# Interface mutants of a nanobody designed against phosphoribosyl-ATP pyrophosphatase

Target, phosphoribosyl-ATP pyrophosphatase from Bifidobacterium adolescentis: MKTFESLFAELSEKAATKQAGSLTVDELAKGTHFIGKKIVEEAGETWIAAEYEGADRTAEEMSQLIYHLQVMMIDRGITLEDIYKNL

Starting nanobody (VHH): QVQLVESGGGMVQPGGSLRLSCAASGFTLSRYDMSWVRRAPGKGPEWVSDISKSSLSIWYADSVKGRFTISRDNAKNTLYLQMNSLKPEDTALYYCARLTLGMAGESSHWGQGTQVTVSS

Co-folded model of the target and the binder:
């Protein structure tokens, strides 16, 4: 089972090593604009799932949204501490 | 079980066109981001095009932009790649890929591929 912290560690390692075949490395290479569009899309899917598709679907969409938020964190050099100090 | 079966490849002259199909089974196509990936002889995989599960985000590699069009037919559970103005450098084995990105991390499921050969 992954946590927010363990997922971020995993994605950061893939990015730092430029792991071949990694979808995360590919998304980072596509750039901030692409990553931003994915965030907006997953946020919209989360909203639709919450209104019409039930808790399981909503949690699945939230999982995907979290993933892309973390890719954006890596893209911009934002750490877990940066996020947590604003909570 | 998840299966992706690519078809529509073949041999074509430069400037020609082909339409690739990817028949999906064992899952609902509209719930996943999908991609076309190609592998030229002696080369690693190259991303050709992506389409998001909602079809709101579509991406093309610079090398194919303006010539290739990704699409999907959710009623037929099928992904397509229309390839126009084909060049010898487009010769490759073309794969359809289902992408999963989330808290579980990243994974992909690929089909067996369909060969596209562009030569005179």
């Amino acid at each position: 089972m992954k946590t927010f912290e363990s997922l971020f560690a995993e994605l950061s390692e893939k990015a730092a090593t430029k792991q071949a075949g990694s979808l995360t490395v590919d998304e980072l290479a596509k750039g901030t604009h692409f990553i931003g569009k994915k965030i907006v899309e997953e946020a919209g899917e989360t909203w639709i799932a919450a209104e019409y598709e039930g808790a399981d679907r909503t949690a699945e969409e939230m999982s995907q949204l979290i993933y892309h938020l973390q890719v954006m964190m890596i893209d911009r050099g934002i750490t877990l501490e940066d996020i947590y100090k604003n909570l | 079980q998840v299966q992706l079966v690519e078809s529509g490849g073949g041999m074509v002259q430069p400037g020609g066109s082909l339409r690739l199909s990817c028949a999906a089974s064992g899952f609902t196509l509209s719930r996943y981001d999908m991609s076309w990936v190609r592998r030229a002889p002696g080369k690693g995989p190259e991303w050709v095009s992506d389409i998001s599960k909602s079809s709101l985000s579509i991406w093309y590699a610079d090398s194919v932009k303006g010539r290739f069009t990704i699409s999907r037919d959710n009623a037929k559970n099928t992904l397509y790649l229309q390839m126009n103005s084909l060049k010898p450098e487009d010769t490759a084995l073309y794969y359809c890929a289902r992408l999963t990105l989330g808290m579980a991390g990243e994974s992909s499921h690929w089909g067996q591929g369909t060969q596209v050969t562009v030569s005179s």

The site was largely helical. The binder's CDR2 faced a charged surface that included target Lys30, Glu41, Glu42, Glu45 and Glu61, while CDR3 reached target Lys14, the segment from Ser22 to Thr24, and the helix bearing Ser63 and Tyr67. Residues were numbered sequentially along each chain, without an antibody numbering scheme. All structures and binding outcomes were computed predictions, unsupported by experiment.

Each mutant was made from, and compared with, the working design, meaning the best design up to that point. Swaps always refer to binder residues.

(1) The binder was altered by Ser54Arg, and its predicted grip on the target tightened. In CDR2, Ser54 had rested against target Glu41 and hydrogen-bonded to it. Arg54 instead lay along target Glu45 and formed a salt bridge, suggesting that a long, positive side chain suited this acidic patch. The swap was carried forward.

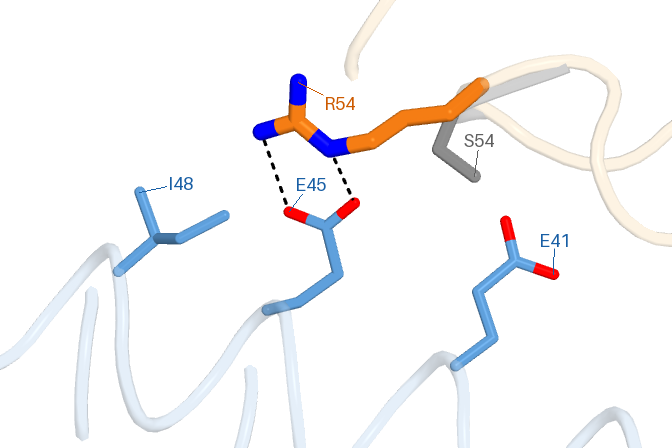
Ser54Arg beside target Glu41, Glu45 and Ile48, with the old side chain in gray, the new one in orange and target residues in blue. Each close-up shows one of several predicted models, with close polar atoms joined by dashes; the text counts only contacts that most of the models share.

(2) Had Trp59Asp/Ser107Ile been adopted, predicted binding would have fallen far below that of the working design. Binder Trp59 had covered target Lys30 and Phe34, whereas Ser107 had only grazed target Leu23. The mutant could not be placed reliably on the target. Loss of the aromatic packing was a plausible cause, although neither swap was tested alone.

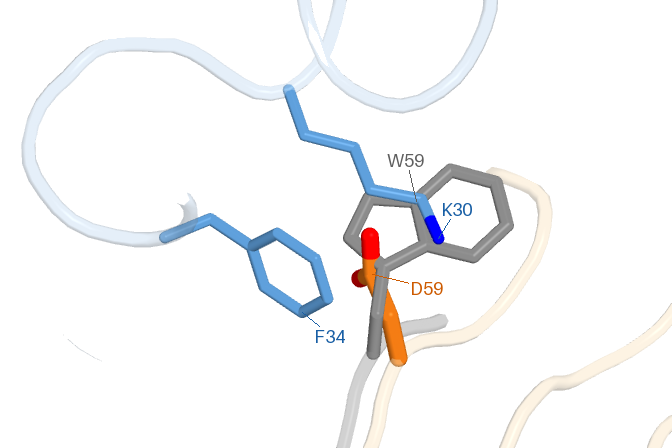
Trp59Asp with target Lys30 and Phe34.

(3) With Glu106Asp, the binder was predicted to hold the target less firmly. In CDR3, Glu106 had formed a salt bridge with target Lys14 and hydrogen bonds to Ser22, Thr24 and the backbone of Leu23 and Thr24. Asp106 merely brushed target Leu23, the binder shifted, and its Met103 lost contacts with target Thr3 and Ser63. In this background, the shorter acid apparently could not sustain the network.

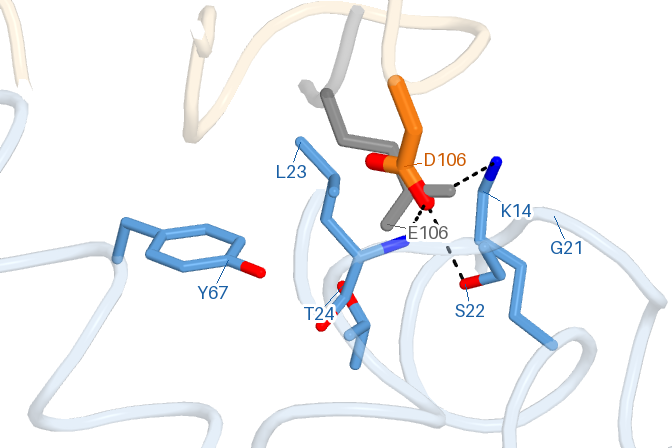
Glu106Asp with target Lys14, Ser22, Leu23 and Thr24.

(4) When Ala104Gly/Glu106Gln was assessed, it bound less strongly in the model than the working design. The backbone hydrogen bond at binder position 104 moved from target Lys2 to Glu10. Neutral Gln106 kept neither the salt bridge nor the hydrogen bonds of glutamate, and binder Met103 again lost contacts with target Thr3 and Ser63. The missing charge may have mattered, but its effect was not separated from that of the flexible glycine.

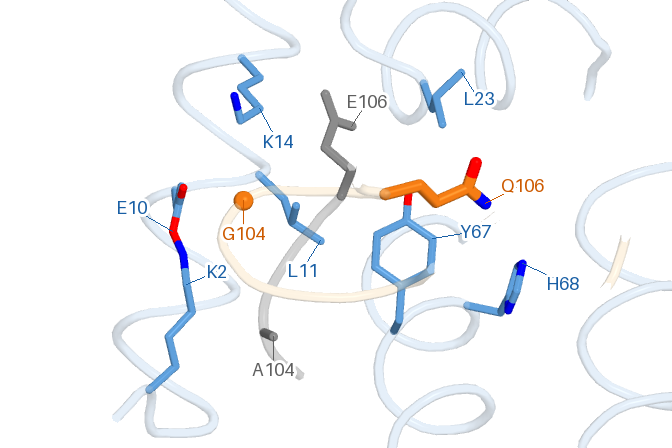
Ala104Gly/Glu106Gln with target Lys2, Glu10, Lys14 and Leu23.

(5) Gly102Leu/Met103Gln made the nanobody a worse predicted binder. Met103 had nestled against target Thr3, Ser63 and Ile66, whereas polar Gln103 made only glancing contact with target Lys2 and Glu10. Leu102, like the glycine before it, hardly engaged the target, and binder Leu101 and Glu106 lost their packing against target Leu23. Together the swaps appeared to unseat this part of CDR3.

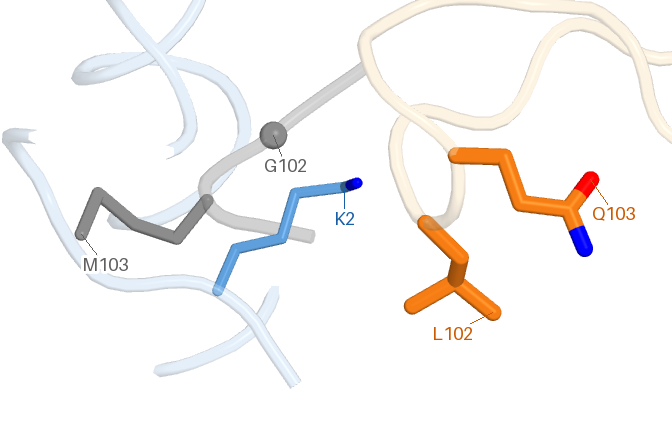
Gly102Leu/Met103Gln near target Lys2, with the old binder superimposed on the new pose.

(6) With Lys53His, computed binding came out far weaker than for the working design. Binder Lys53 had formed salt bridges with target Glu42 and Glu61 and a hydrogen bond to Gln64. No dependable bound arrangement emerged for the mutant. Histidine, shorter and mostly uncharged at neutral pH, was probably unable to replace lysine between these acids.

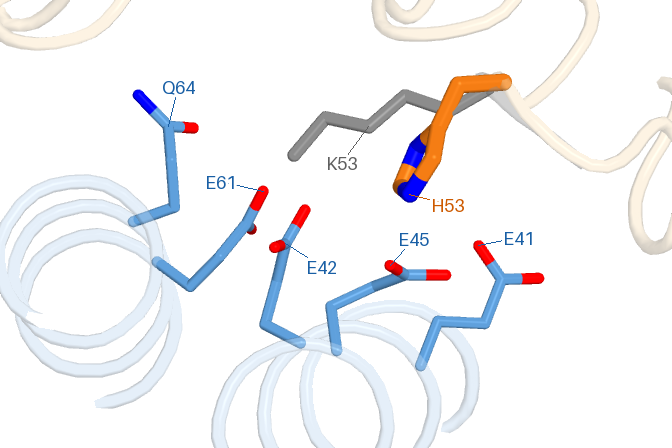
Lys53His with target Glu42, Glu45, Glu61 and Gln64.

(7) The binder was altered by Leu101Lys/Gly102Ser, which tightened its modelled grip. Lys101 preserved the leucine's packing against target Leu23 and Tyr67, and added contact with His68 and a salt bridge to Glu27. Ser102 settled against target Ser63 and Gln64, which glycine had scarcely reached. Lysine's hydrocarbon stem and charged tip seemed to suit this mixed surface, although either swap could have supplied the gain. Both entered the working design.

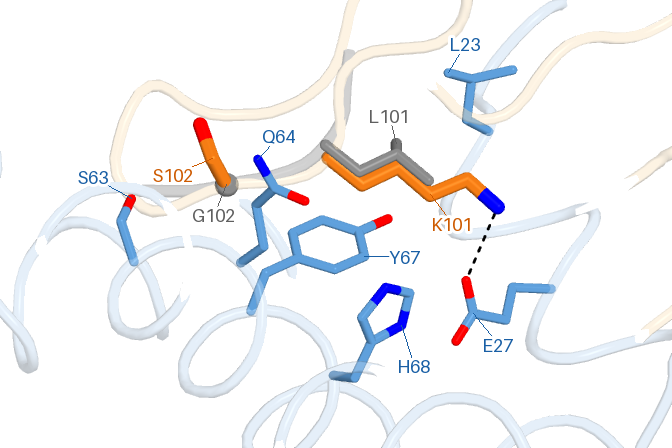
Leu101Lys/Gly102Ser with target Leu23, Glu27, Ser63, Gln64, Tyr67 and His68.

(8) Had Lys101Arg/Glu106Ser gone ahead, the result would have been a poorer predicted binder than the working design. Arg101 retained the salt bridge to target Glu27, but lost its packing against His68 and approached the positive Lys30. Ser106 gave up the polar network around target Lys14 and Thr24. Either the possible repulsion or the lost contacts could have contributed.

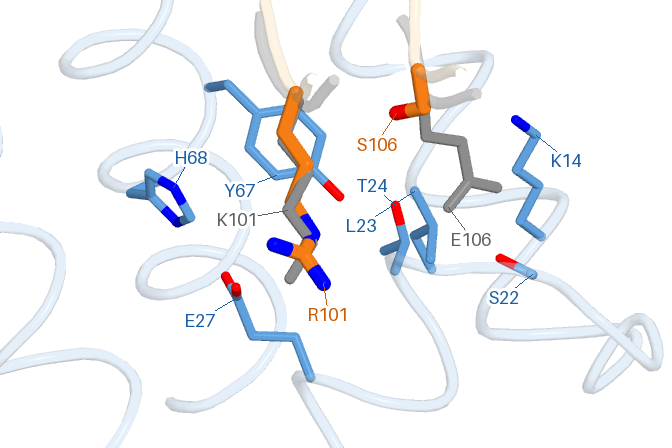
Lys101Arg/Glu106Ser with target Lys14, Thr24, Glu27 and His68.

(9) With Arg54Phe, the binder was expected to hold the target far less firmly. Phe54 still lay against target Glu45 but could form no salt bridge. Elsewhere, some packing was gained and some lost, including that between binder Arg31 and target Arg57. Read alongside mutant 1, this suggested that bulk alone was insufficient at position 54, and that the nearby acids favored a polar, preferably positive, partner.

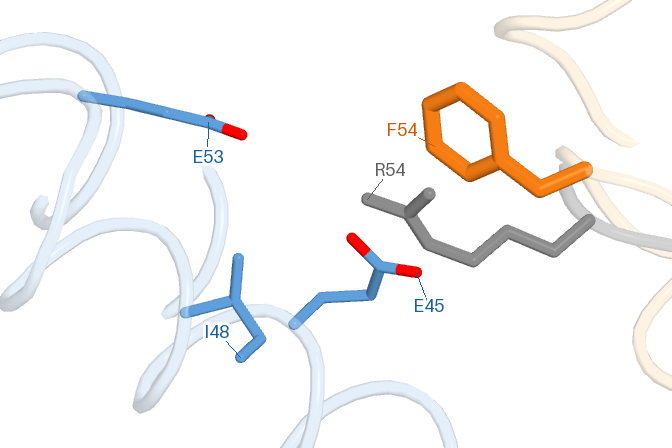
Arg54Phe with target Glu45, Ile48 and Glu53.

(10) Binding was next assessed for Arg31Gly/Ser102Asp, and was predicted to be much weaker than for the working design. In CDR1, Arg31 had leaned on target Arg57 despite their like charges, while in CDR3 Ser102 had fitted against target Ser63 and Gln64. The mutant's placement was too uncertain to show whether the lost packing or the added acid was responsible.

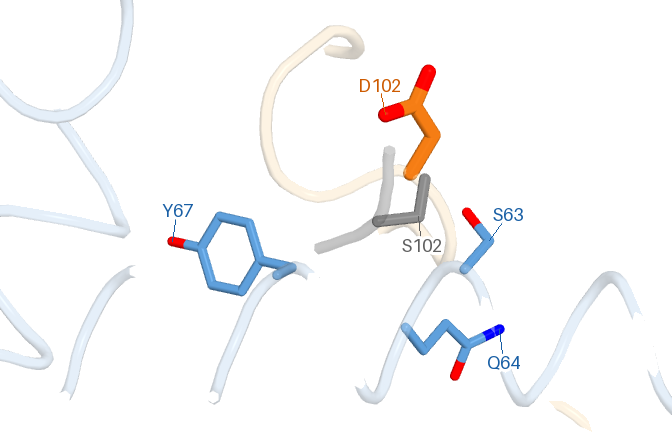
Ser102Asp near target Ser63, Gln64 and Tyr67, with the mutant superimposed on the working design's pose.

(11) Ser57Lys made the nanobody bind far worse in the prediction. Ser57 had hydrogen-bonded to target Glu41, partly through backbone. Lys57 did not pair with that acid and instead sat near target Lys37, while binder Trp47 and Trp59 lost their packing against target Leu23 and Lys30, respectively. Lost hydrogen bonding and charge repulsion were likely causes: the acidic patch had a basic border.

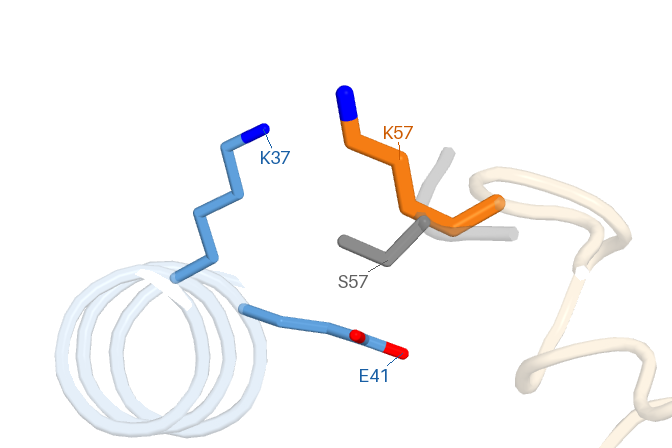
Ser57Lys with target Lys37 and Glu41.

(12) With Arg31Gly/Glu106Arg, predicted binding came out far below that of the working design, and no trustworthy complex was obtained. The swaps removed the side chain that had rested on target Arg57 and reversed the charge that had paired with target Lys14. Repulsion from that lysine was plausible, but Arg31Gly, shared with mutant 10, could also have been costly.

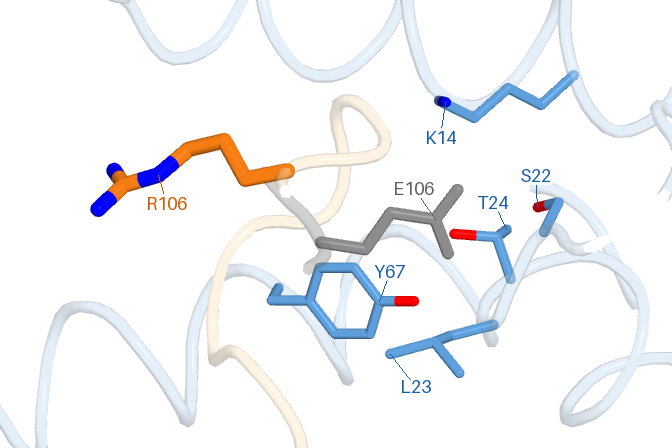
Glu106Arg near target Lys14, Ser22 and Thr24, with the mutant overlaid on the working design's pose.

(13) The binder was altered by Ser57Thr/Glu106Asp, and its computed grip tightened. Thr57 kept a hydrogen bond to target Glu41 and gained packing against Phe34 and Lys38, presumably through its extra methyl group. Asp106 maintained the glutamate's salt bridge and hydrogen bonds and also met target Tyr67, though it lay near the like-charged Glu10. Because Glu106Asp alone had fared worse in mutant 3, its fit seemed to depend on other binder residues, possibly the new ones at 101 and 102. Neither swap could be credited separately, and both were carried forward.

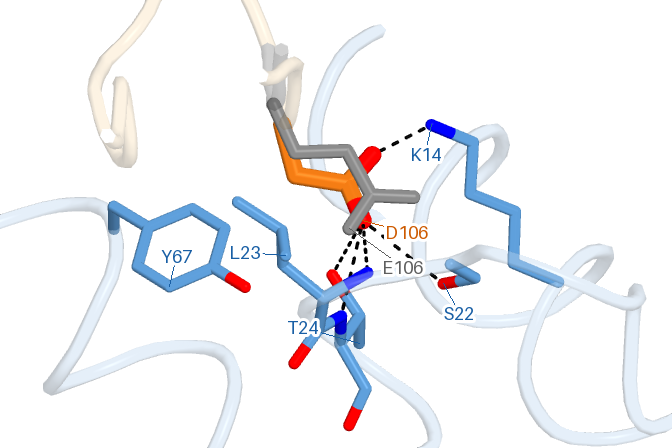
Glu106Asp with target Lys14, Ser22, Leu23, Thr24 and Tyr67.

(14) Had Asp50Thr/Ala104Asp been adopted, expected binding would have dropped far below that of the working design. Binder Asp50 had formed a salt bridge with target Lys30, and Ala104 a backbone hydrogen bond with target Lys2. Threonine could not supply the same charge pairing, but without a reliable model of the complex the cause remained unresolved.

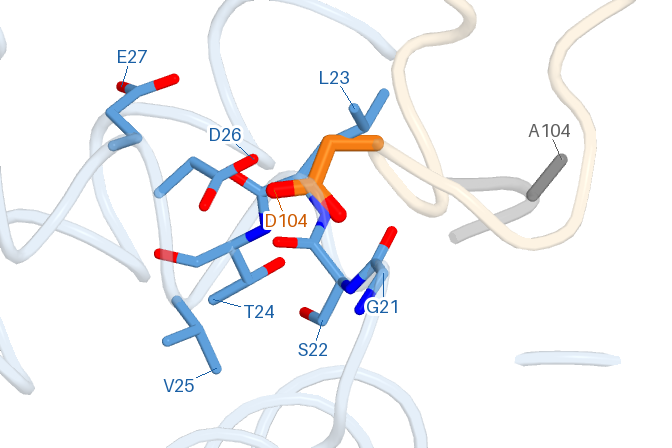
Ala104Asp with target residues Gly21 to Glu27, the mutant being superimposed on the working design's pose.

(15) With Met103Ile, the binder held the target far less firmly in the model. Met103 had fitted among target Thr3, Leu7, Ser63 and Ile66, with backbone hydrogen bonding to Ser63. Ile103 retained only the packing against Ser63, and binder Lys101 lost its hold on target Leu23 and Glu27, though it gained a backbone hydrogen bond to Gln64. As both side chains were hydrophobic, the long, unbranched shape of methionine probably made the difference.

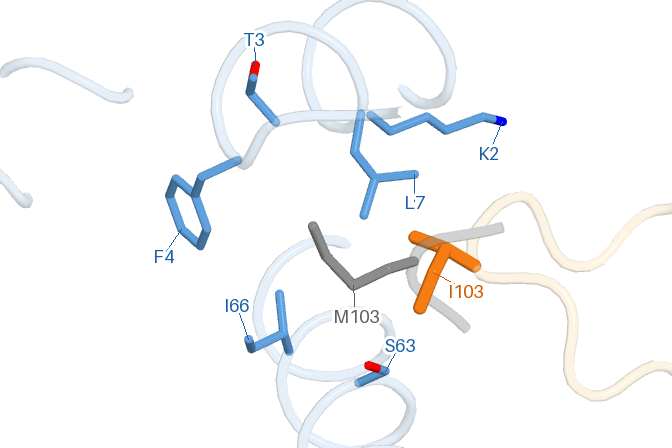
Met103Ile with target Thr3, Leu7, Ser63 and Ile66.

(16) When Asp50Trp/Asp106Tyr was assessed, it was predicted to bind far less strongly than the working design. The binder's aspartates had paired with target Lys30 and Lys14, respectively, and both gave way to bulky, neutral rings. No convincing binding geometry was found. Lost salt bridges and crowding were reasonable explanations, but the share of each swap was unknown.

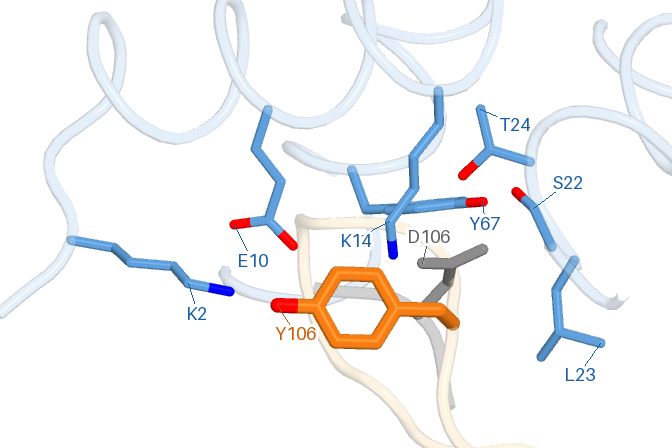
Asp106Tyr near target Lys14, Leu23 and Tyr67, with the mutant overlaid on the working design's pose.

(17) Leu99Gly made predicted binding far worse. Binder Leu99 had rested on target Leu23, whereas glycine made no lasting contact. Binder Trp47 also lost its hydrogen bond to target Asp26, and binder Lys101 its contacts with target Leu23 and Glu27. The leucine thus appeared to support the surrounding interface beyond its own modest contact.

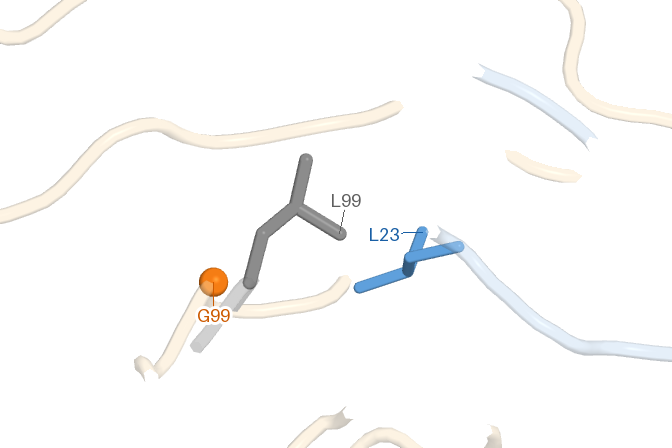
Leu99Gly with target Leu23.

(18) With Thr57Trp/Leu99Ile, modelled binding came out much weaker than for the working design. Trp57 lay against target Lys37 and Glu41, without the threonine's hydrogen bond or its packing against target Phe34 and Lys38. Binder Asp33 also came close to the like-charged target Glu41. Ile99 still contacted target Leu23, which made position 57 the likelier cause, although the swaps were not separated.

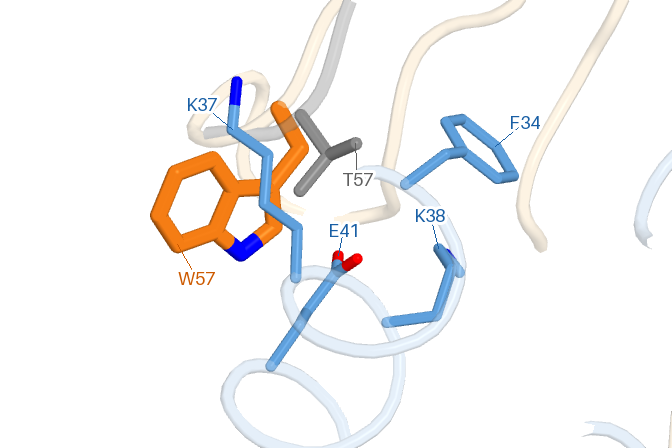
Thr57Trp with target Phe34, Lys37, Lys38 and Glu41.

(19) The binder was altered by Trp59Asp/Met103Phe, and its predicted grip loosened greatly. The swaps removed the ring that had covered target Lys30 and Phe34 and put a rigid ring where methionine had fitted beside target Leu7 and Ile66. As in mutant 2, which shared Trp59Asp, the complex could not be modelled with confidence, so neither swap could be blamed alone.

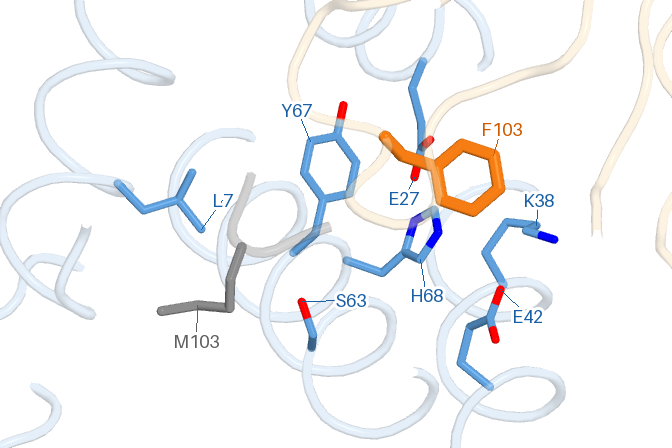
Met103Phe with target Leu7, Ser63, Tyr67 and His68, the mutant being superimposed on the working design's pose.

The best design overall was mutant 13, which carried Ser54Arg/Ser57Thr/Leu101Lys/Gly102Ser/Glu106Asp. It was predicted to bind far better than the starting nanobody, and its interface was modelled with confidence.

Final sequence: QVQLVESGGGMVQPGGSLRLSCAASGFTLSRYDMSWVRRAPGKGPEWVSDISKRSLTIWYADSVKGRFTISRDNAKNTLYLQMNSLKPEDTALYYCARLTKSMAGDSSHWGQGTQVTVSS

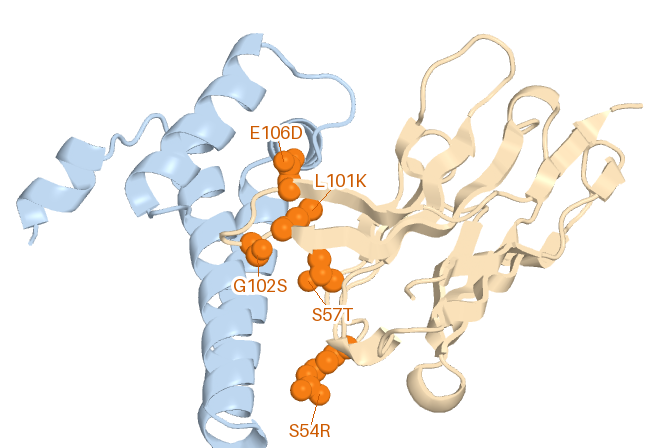
The final complex, with the target in pale blue, the binder in pale orange and side chains differing from the start as orange spheres.

In CDR2, the predictions favored positive side chains directed at the target's acids: Lys53 for target Glu42 and Glu61, and Arg54 for target Glu45. Position 57 suited a small hydroxyl residue able to hydrogen-bond to target Glu41. The acidic Asp50, facing target Lys30, and the aromatic Trp59, covering target Lys30 and Phe34, also appeared worth keeping, as did Arg31 in CDR1, although these were changed only in double mutants.

In CDR3, the predictions favored hydrophobic Leu99 against target Leu23, Lys101 reaching target Glu27 with a small Ser102 beside it, and flexible Met103 next to target Leu7, Ser63 and Ile66. Position 106 called for an acid linking target Lys14 with Ser22 to Thr24, with aspartate serving only in the later background.

Disfavored single swaps were histidine at binder position 53, phenylalanine at 54, lysine at 57, glycine at 99 and isoleucine at 103. Every mutant lacking an acid at 106 was also predicted to bind worse, as was every mutant that introduced a new aromatic ring.